# A nanobody against ribosomal protein bS16

A surface that mixes charged and hydrophobic groups sets a binder two tasks: it must cover the nonpolar patches, and it must supply partners for the polar groups that it takes away from water. The site considered here, on the small ribosomal subunit protein bS16 of Candidatus Tremblaya phenacola, is such a surface. Arginines and lysines lie among aromatic and aliphatic side chains, a few carboxylates and stretches of exposed backbone, spread over both strands and loops. All structures and statements about binding below come from computation, and none from measurement.

Target sequence: MLTIRFTRRGARNIPFYNIVVADSRSKRDGKFIEKIGFYEPINKAIMVDTERLGFWVSSGALASCAVLKVIKRLRVKHGSQLGNNND

Starting nanobody: DVQLVESGGGLVQAGGSLRVSCAASGRTISRYDMGWFRQAPGKEREFVAAILWLGDPTYYADSVKGRFTISRDSAKNTVYLQMNSLKPEDTAVYYCAAENPGRGGLLDEEKGYAYWGQGTQVTVSS

Structure prediction before any mutation:
């Protein structure tokens, strides 16, 4: 089963997360199929490639509760941003 | 496979500036996390700066924050490190690194990166 979830990227004292598509059996910080966004809690920045998100959701991937809560709470600014892709 | 080639190193006076470049080939790196590390003689390689794949957020080691700027030119498939206010303790071989796009890891650790250049020597004289 494919999931859309956080994986830790930043530094020991700087939380930063990629939003990735991964097999649900993969370890949280292990292999993943594709990066589709990031979340930077300290700067309250979130970016999601909405075209890739849509593709994977339509393909049956399930977003984790954590990803959904962060997106809803922060009202994904320019949902397609990173900027480069989608607004 | 991506290949990374650093250039632009050299000898510079303390307080001076220098820009090093990292040209990538084999793959387009516009969507890669990229980093700079450095290794002074007799020391372990240490993190300097990183630029992330989406929106180009940047992170710096405390020792270089405010003096160094990492940037990316996606059209040239190249990453830069602009080094200002250089100090003798900045003397090192500077290495460019690229992430393994299917694997995690921390930005400030070597294991967060899979591909490495040969390095370019930067020497800061007093």
């Amino acid at each position: 089963m494919l999931t859309i979830r956080f994986t830790r990227r930043g530094a020991r004292n700087i939380p930063f997360y990629n939003i990735v598509v991964a097999d649900s059996r993969s370890k949280r910080d292990g292999k993943f199929i594709e990066k589709i966004g990031f979340y930077e809690p300290i700067n309250k920045a979130i970016m999601v490639d909405t075209e890739r998100l849509g593709f994977w959701v339509s393909s049956g991937a399930l977003a984790s509760c954590a990803v959904l809560k962060v997106i809803k709470r922060l009202r994904v600014k320019h949902g397609s941003q990173l900027g480069n892709n989608n607004d | 496979d991506v290949q990374l080639v650093e250039s632009g190193g050299g000898l510079v006076q303390a307080g001076g500036s220098l820009r090093v470049s990292c040209a990538a080939s084999g793959r387009t790196i516009s969507r890669y996390d990229m980093g700079w590390f450095r290794q002074a003689p007799g020391k372990e390689r240490e993190f300097v700066a990183a630029i992330l794949w989406l929106g180009d957020p940047t992170y710096y080691a405390d020792s270089v924050k405010g003096r160094f700027t990492i940037s990316r030119d996606s059209a040239k498939n190249t990453v830069y490190l602009q080094m200002n206010s250089l100090k003798p303790e900045d003397t090192a071989v500077y290495y460019c690194a690229a992430e393994n796009p299917g694997r995690g890891g921390l930005l400030d650790e070597e294991k967060g990166y899979a591909y490495w250049g040969q390095g370019t020597q930067v020497t800061v004289s007093s």

Residues are numbered sequentially along each chain, without an antibody numbering scheme. Mutations are always in the binder. Each trial is compared with the reference, the best design up to that point, which at first is the starting nanobody.

Trial 1. Arg31Thr in CDR1 and Gly105Asp in CDR3 are together expected to reduce affinity greatly. In the reference, binder Arg31 forms a salt bridge with target Asp49, and the backbone of Gly105 hydrogen-bonds to target Arg9. Threonine cannot replace the ion pair, and aspartate adds a charged side chain where there was none. The variant cannot be placed reliably on the target, so the two effects remain unresolved, and the reference stands.

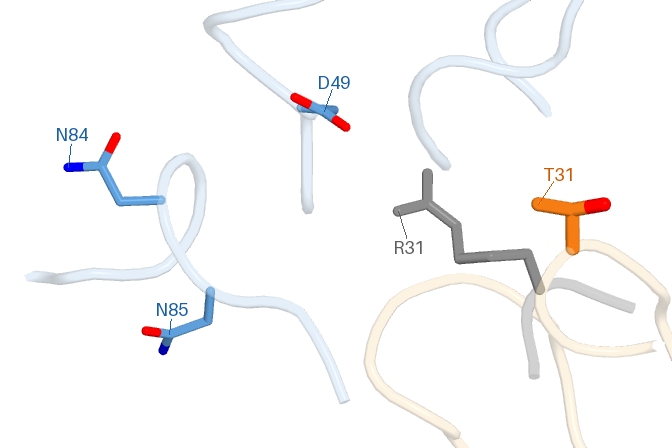
Arg31Thr with target Asp49, Asn84 and Asn85; in the close-ups the old side chain is gray, the new one orange and the target's residues blue. The close-ups each come from a single predicted structure, whose polar contacts are dashed; the text counts only contacts that most of the models share.

Trial 2. Gly105Leu and Asp108Met, both in CDR3, are expected to reduce affinity. They put hydrophobic side chains in place of the glycine that bonds to target Arg9 and the aspartate that rests against target Ala11. No dependable bound structure emerges to show what either does. The loop may not accommodate the extra bulk, and neither mutation is kept.

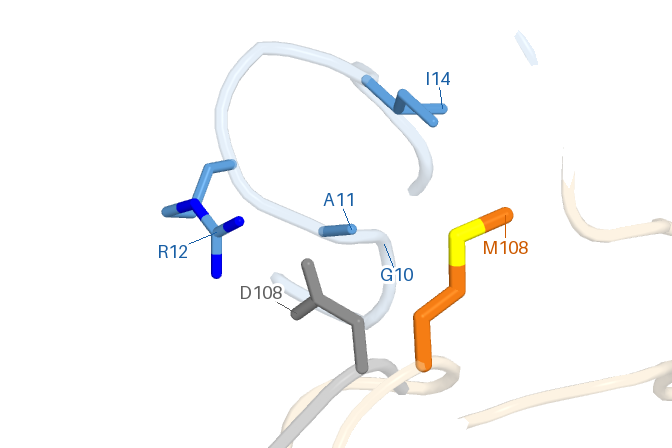
Asp108Met with target Gly10, Ala11, Arg12 and Ile14.

Trial 3. With Arg103His and Leu107Phe in CDR3, affinity is expected to be enhanced. Binder Arg103 holds a positive charge close to target Lys31, whereas the largely neutral histidine lies against that lysine without the repulsion. Phe107 preserves the leucine's main-chain hydrogen bonds and side-chain contact with target Arg9 and Gly10, and also covers Ala11. Binder Pro57 loses contact with target Phe38. Charge relief and wider coverage are both plausible contributors, and the double mutant becomes the reference.

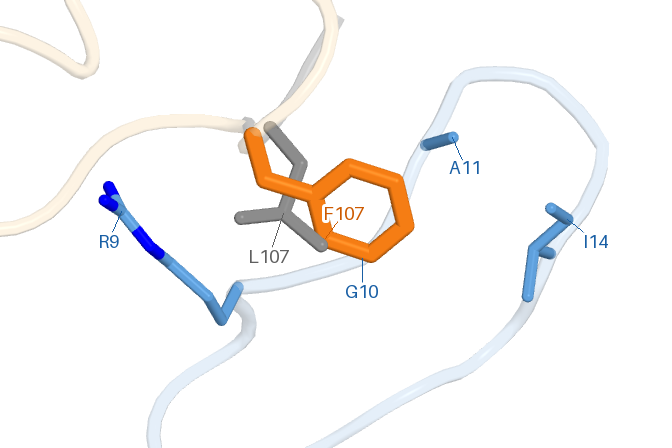
Leu107Phe with target Arg9, Gly10, Ala11 and Ile14.

Trial 4. Tyr59His in CDR2, combined with His103Met, is expected to reduce affinity. Binder Tyr59 lays its ring against target Ile14 and Phe16 and hydrogen-bonds to Glu40. The smaller histidine only grazes Ile14 and Glu40. Because Met103 maintains the contact with target Lys31, position 59 is the likelier source of the loss, although it is not tested alone. Both mutations are dropped.

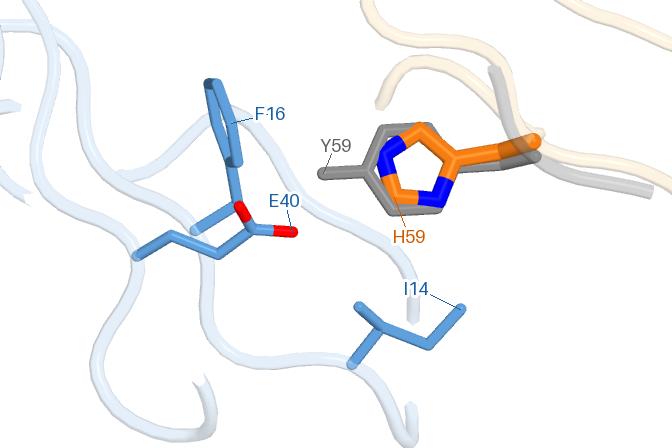
Tyr59His with target Ile14, Phe16 and Glu40.

Trial 5. The pair Tyr59Arg and Glu99Lys is expected to reduce affinity sharply. Binder Glu99, in CDR3, forms salt bridges with target Arg9 and Lys35, so a lysine there would turn attraction into repulsion. Arg59 might in principle pair with target Glu40, but it removes the aromatic ring from Ile14 and Phe16. These are chemical inferences, since the modelled complex is too uncertain to interpret. The reference is retained.

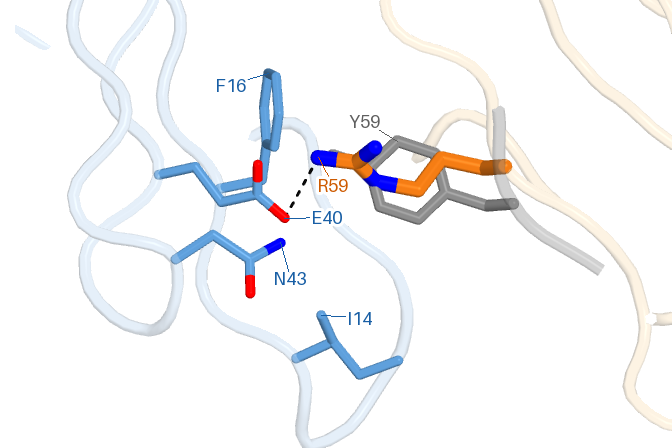
Tyr59Arg with target Ile14, Phe16, Glu40 and Asn43.

Trial 6. Trp53Gln, a single mutation in CDR2, is expected to reduce affinity. The binder's tryptophan lies across the target strand at Lys35, Ile36 and Gly37 and hydrogen-bonds to Asn18. Glutamine offers a hydrogen bond to Lys35 in exchange, and binder Leu106 gains contact with target Arg8. These apparently do not repay the loss of a broad ring that both covers the strand and serves a polar partner. Trp53 stays.

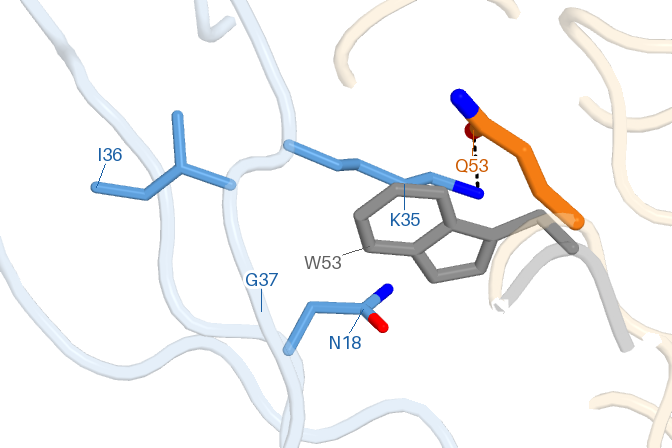
Trp53Gln with target Asn18, Lys35, Ile36 and Gly37.

Trial 7. For Gly104Ser with Phe107Val, the expected result is reduced affinity. Binder Gly104 makes only glancing contact, while serine hydrogen-bonds to target Thr7 and to the backbone of Asp29 and Gly30. Val107 keeps the main-chain bonds to target Arg9 and Gly10, but it covers only Gly10, giving up Arg9 and Ala11. The lost coverage may outweigh the new hydrogen bonds, or serine may carry a cost of its own. Neither is adopted.

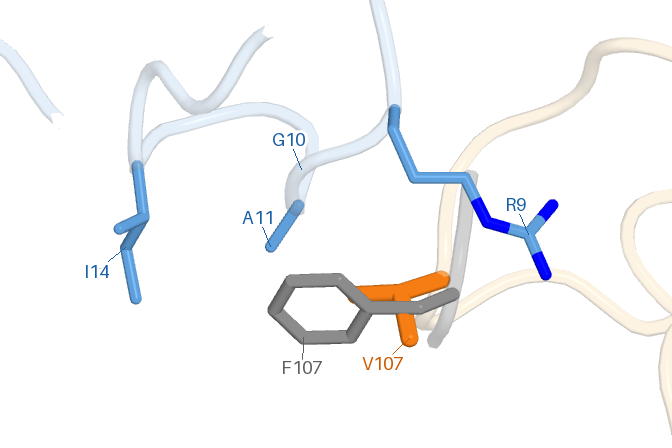
Phe107Val with target Arg9, Gly10, Ala11 and Ile14.

Trial 8. Leu52Met, Trp53Arg and Gly105Gln together are expected to reduce affinity by a large margin. They alter the binder's contact with target Phe16, remove the indole from the strand, and add a side chain where the loop bonds to target Arg9. Arg53 would also bring positive charge toward target Lys35. With no trustworthy binding geometry, the loss cannot be assigned to any one of them, and the reference is unchanged.

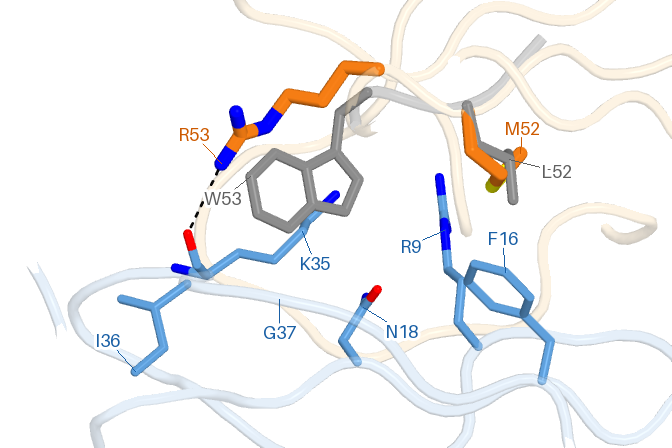
Trp53Arg and Leu52Met with target Arg9, Phe16, Asn18, Lys35, Ile36 and Gly37.

Trial 9. Combining Trp53Pro, Glu99Tyr and Gly102Met is expected to reduce affinity severely. Proline has neither the area nor the hydrogen-bond donor of tryptophan, and tyrosine lacks the charge that pairs with target Arg9 and Lys35. Methionine replaces a CDR3 glycine whose main chain bonds to that of target Phe32. Any of these could matter, but the prediction settles on no clear arrangement. All are discarded.

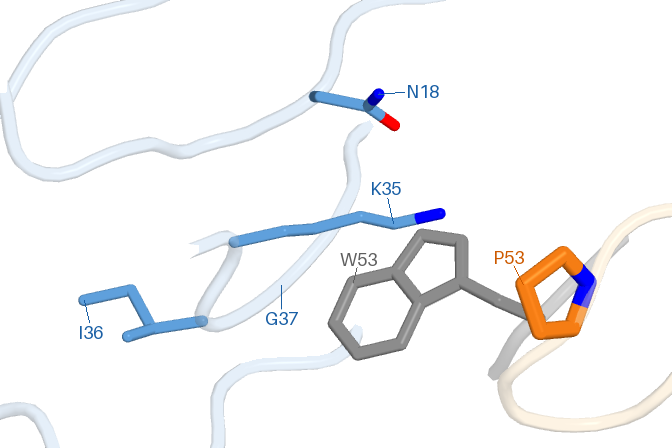
Trp53Pro with target Asn18, Lys35, Ile36 and Gly37.

Trial 10. On its own, Leu52Val is expected to reduce affinity. Valine still touches target Phe16, but contacts shift elsewhere. Binder Leu54 leaves target Gly37, and Phe107 loses its main-chain bond to target Arg9. In return, binder Arg31, Leu106 and Phe107 gain contacts with target Lys35, Arg9 and Phe16, respectively. The shorter, branched side chain seems to seat the binder less favorably, so leucine is kept.

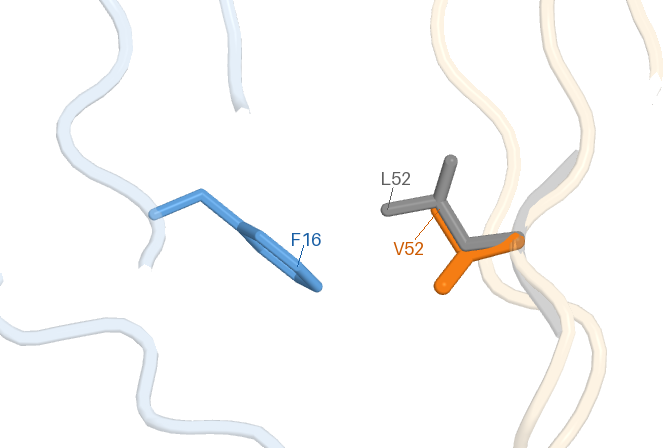
Leu52Val with target Phe16.

Trial 11. Asp33Leu, alone in CDR1, is expected to reduce affinity greatly. Like Glu99, binder Asp33 forms salt bridges with target Arg9 and Lys35. Leucine is similar in shape but uncharged, and the variant has no reliably predicted binding mode. This single substitution suggests that the two cations need a carboxylate here and that Glu99 cannot compensate for its absence. Asp33 is retained.

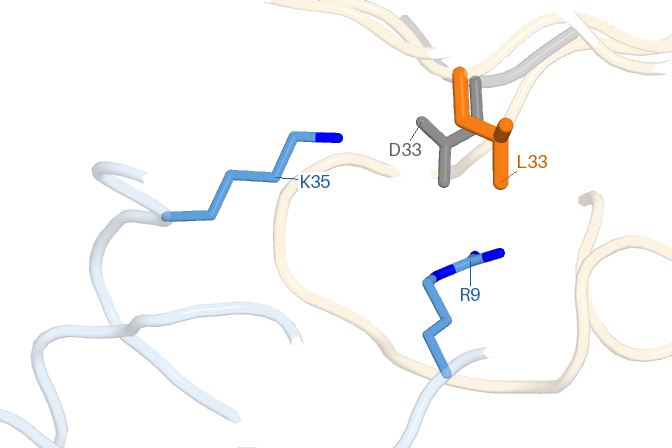
Asp33Leu with target Arg9 and Lys35.

Trial 12. Reduced affinity is expected from Gly105Trp. The binder's backbone hydrogen bond to target Arg9 survives, and the indole adds no steady contact, so the contacts do not explain the loss. Glycine may permit a loop shape that other residues adopt less easily. That would fit the earlier variants carrying aspartate, leucine or glutamine here, though each had other mutations as well. The reference stands.

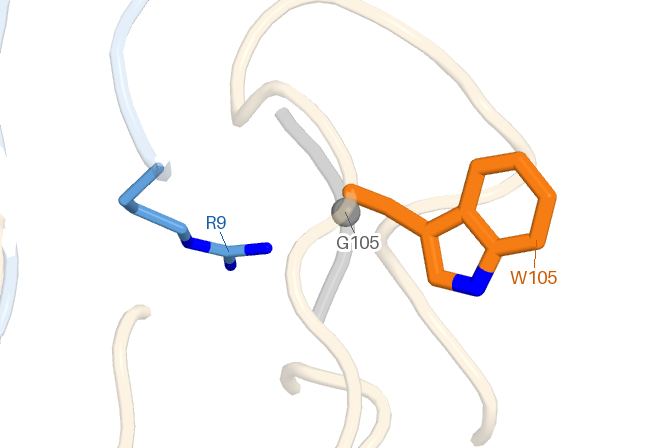
Gly105Trp with target Arg9.

Trial 13. Gly112Thr, late in CDR3, is expected to enhance affinity. The glycine's backbone hydrogen bond to target Arg9 is lost, and threonine only brushes that residue. Binder Asp33 also lies less closely against Arg9, though it keeps its salt bridges, while binder Arg31 gains hydrogen bonds with target Lys35. The local contacts do not account for the improvement, which may come from a small repositioning of the binder. This variant becomes the reference.

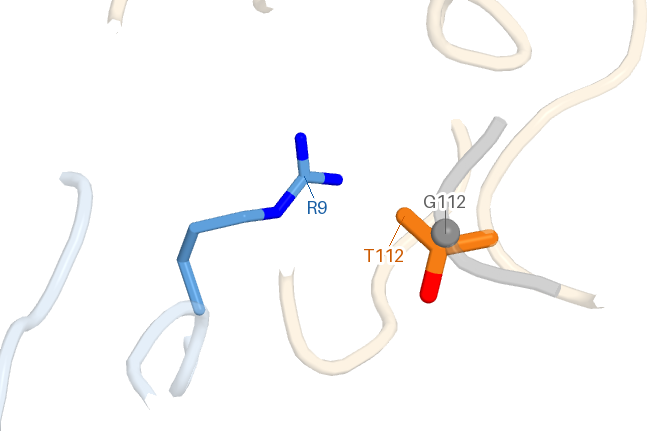
Gly112Thr with target Arg9.

Trial 14. Glu99Gln, Gly102Ile and Leu106Tyr are jointly expected to reduce affinity steeply. Glutamine retains the shape of glutamate but cannot form salt bridges with target Arg9 and Lys35. Isoleucine may constrain the backbone that pairs with target Phe32, and tyrosine enlarges the side chain resting on target Gly10 and Ala11. The bound structure is indeterminate. Every variant lacking Glu99 has fared very poorly, although none isolates that change. The mutations are not kept.

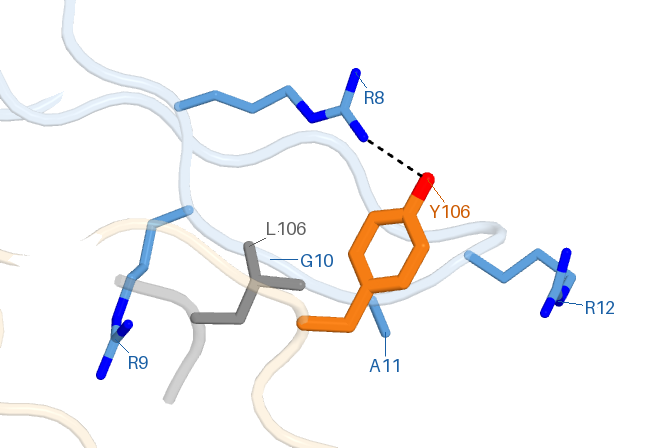
Leu106Tyr with target Arg8, Arg9, Gly10, Ala11 and Arg12.

Trial 15. The single mutation Gly102Arg is expected to reduce affinity. The main-chain hydrogen bond to target Phe32 persists, but the arginine side chain finds no partner. A plausible cost is its uncompensated positive charge near a target segment that carries Lys31 and Lys35, although no direct repulsive contact appears. The reference keeps its glycine.

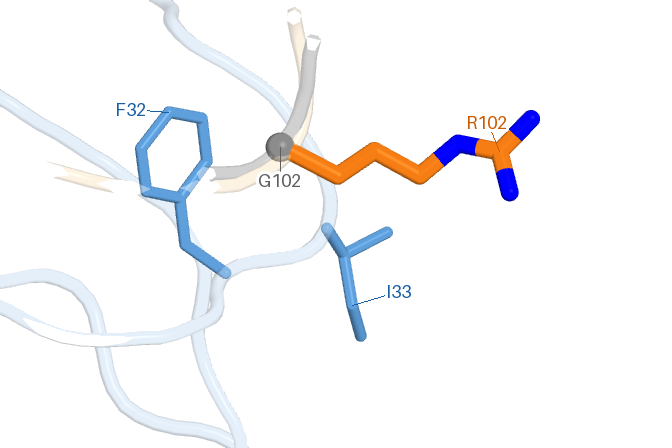
Gly102Arg with target Phe32 and Ile33.

Trial 16. Gly102Asn together with Leu106Lys is expected to reduce affinity. Asparagine preserves the main-chain bond to target Phe32 and adds side-chain hydrogen bonds to the backbone of Phe32 and Ile33. Lys106 still covers target Gly10 and Ala11 and extends to Arg9, but it places its charge close to Arg8. That repulsion is the more evident liability, and it may mask a benefit from asparagine. The pair is set aside.

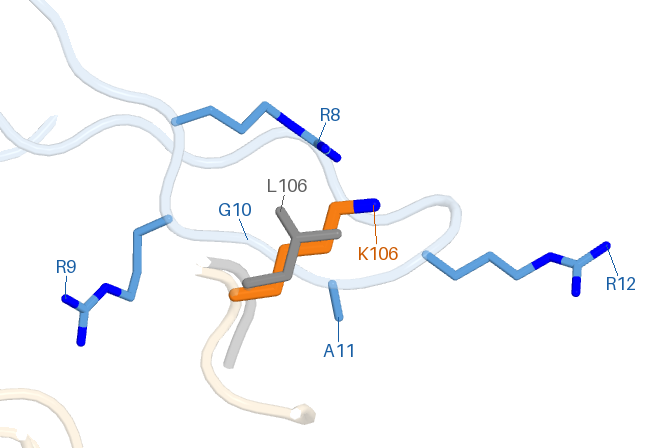
Leu106Lys with target Arg8, Arg9, Gly10, Ala11 and Arg12.

Trial 17. Leu54Trp and Asp56Gly in CDR2, with Gly102Asn, are expected to enhance affinity. Binder Leu54 contacts target Gly37, Phe38 and Met47; tryptophan keeps these and reaches on to Val48, Asp49, Gly79 and Ser80. Asp56 has no steady contact, and the glycine replacing it only skims target Phe38. Asn102 again bonds to the backbone of target Phe32 and Ile33. Elsewhere, binder Pro57 meets target Phe16 and His103 meets Gly30, while Tyr59 loses its bond to Glu40, Arg31 loses one to the backbone of Lys35, and Asp108 leaves Ala11. The broader aromatic contact and the asparagine's bonds probably outweigh these losses, though no mutation can be credited separately. All three are carried forward.

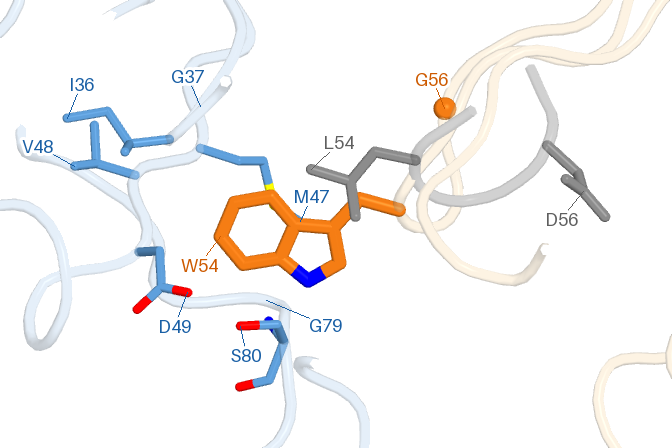
Leu54Trp and Asp56Gly with target Ile36, Gly37, Met47, Val48, Asp49, Gly79 and Ser80.

The best design overall is that of trial 17, carrying Leu54Trp, Asp56Gly, Gly102Asn, Arg103His, Leu107Phe and Gly112Thr. Its affinity is expected to be greatly enhanced over that of the starting nanobody, although its interface is predicted with only moderate confidence.

Final nanobody: DVQLVESGGGLVQAGGSLRVSCAASGRTISRYDMGWFRQAPGKEREFVAAILWWGGPTYYADSVKGRFTISRDSAKNTVYLQMNSLKPEDTAVYYCAAENPNHGGLFDEEKTYAYWGQGTQVTVSS

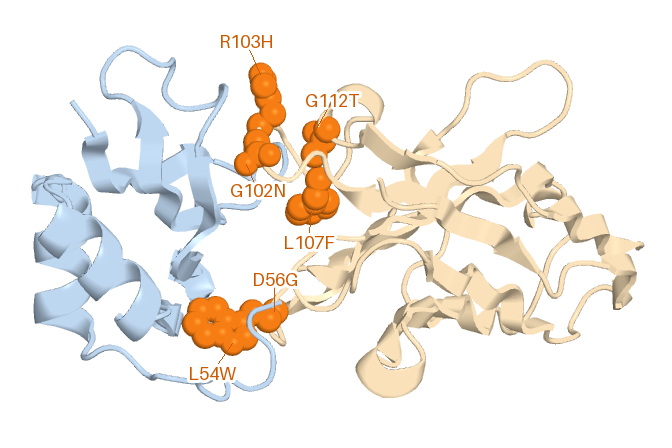
The whole final complex, with the target pale blue, the binder pale orange and the side chains that differ from the start shown as orange spheres.

Against this target, the predictions favor an acidic center flanked by large nonpolar side chains. Binder Asp33 and Glu99 supply carboxylates to target Arg9 and Lys35, with the more direct evidence for Asp33, and Arg31 pairs with target Asp49. In CDR2, the preferred arrangement has Leu52 against target Phe16, Trp53 across the strand from Lys35 to Phe38, a second tryptophan at 54 reaching Met47 and its neighbors, and Tyr59 over Ile14.

In CDR3, the predictions favor residues that preserve backbone hydrogen bonding to the target: asparagine at 102 beside Phe32, glycine at 105 beside Arg9, and phenylalanine at 107 along Arg9 to Ala11. Largely neutral side chains suit 103 and 106, and threonine is preferred to glycine at 112 for reasons that remain unclear. The changes to avoid are removing the carboxylates at 33 and 99, shrinking the side chains at 52, 53, 59 or 107, adding bulk at 105, and placing positive charge at 102, 103 or 106, near the target's own cations.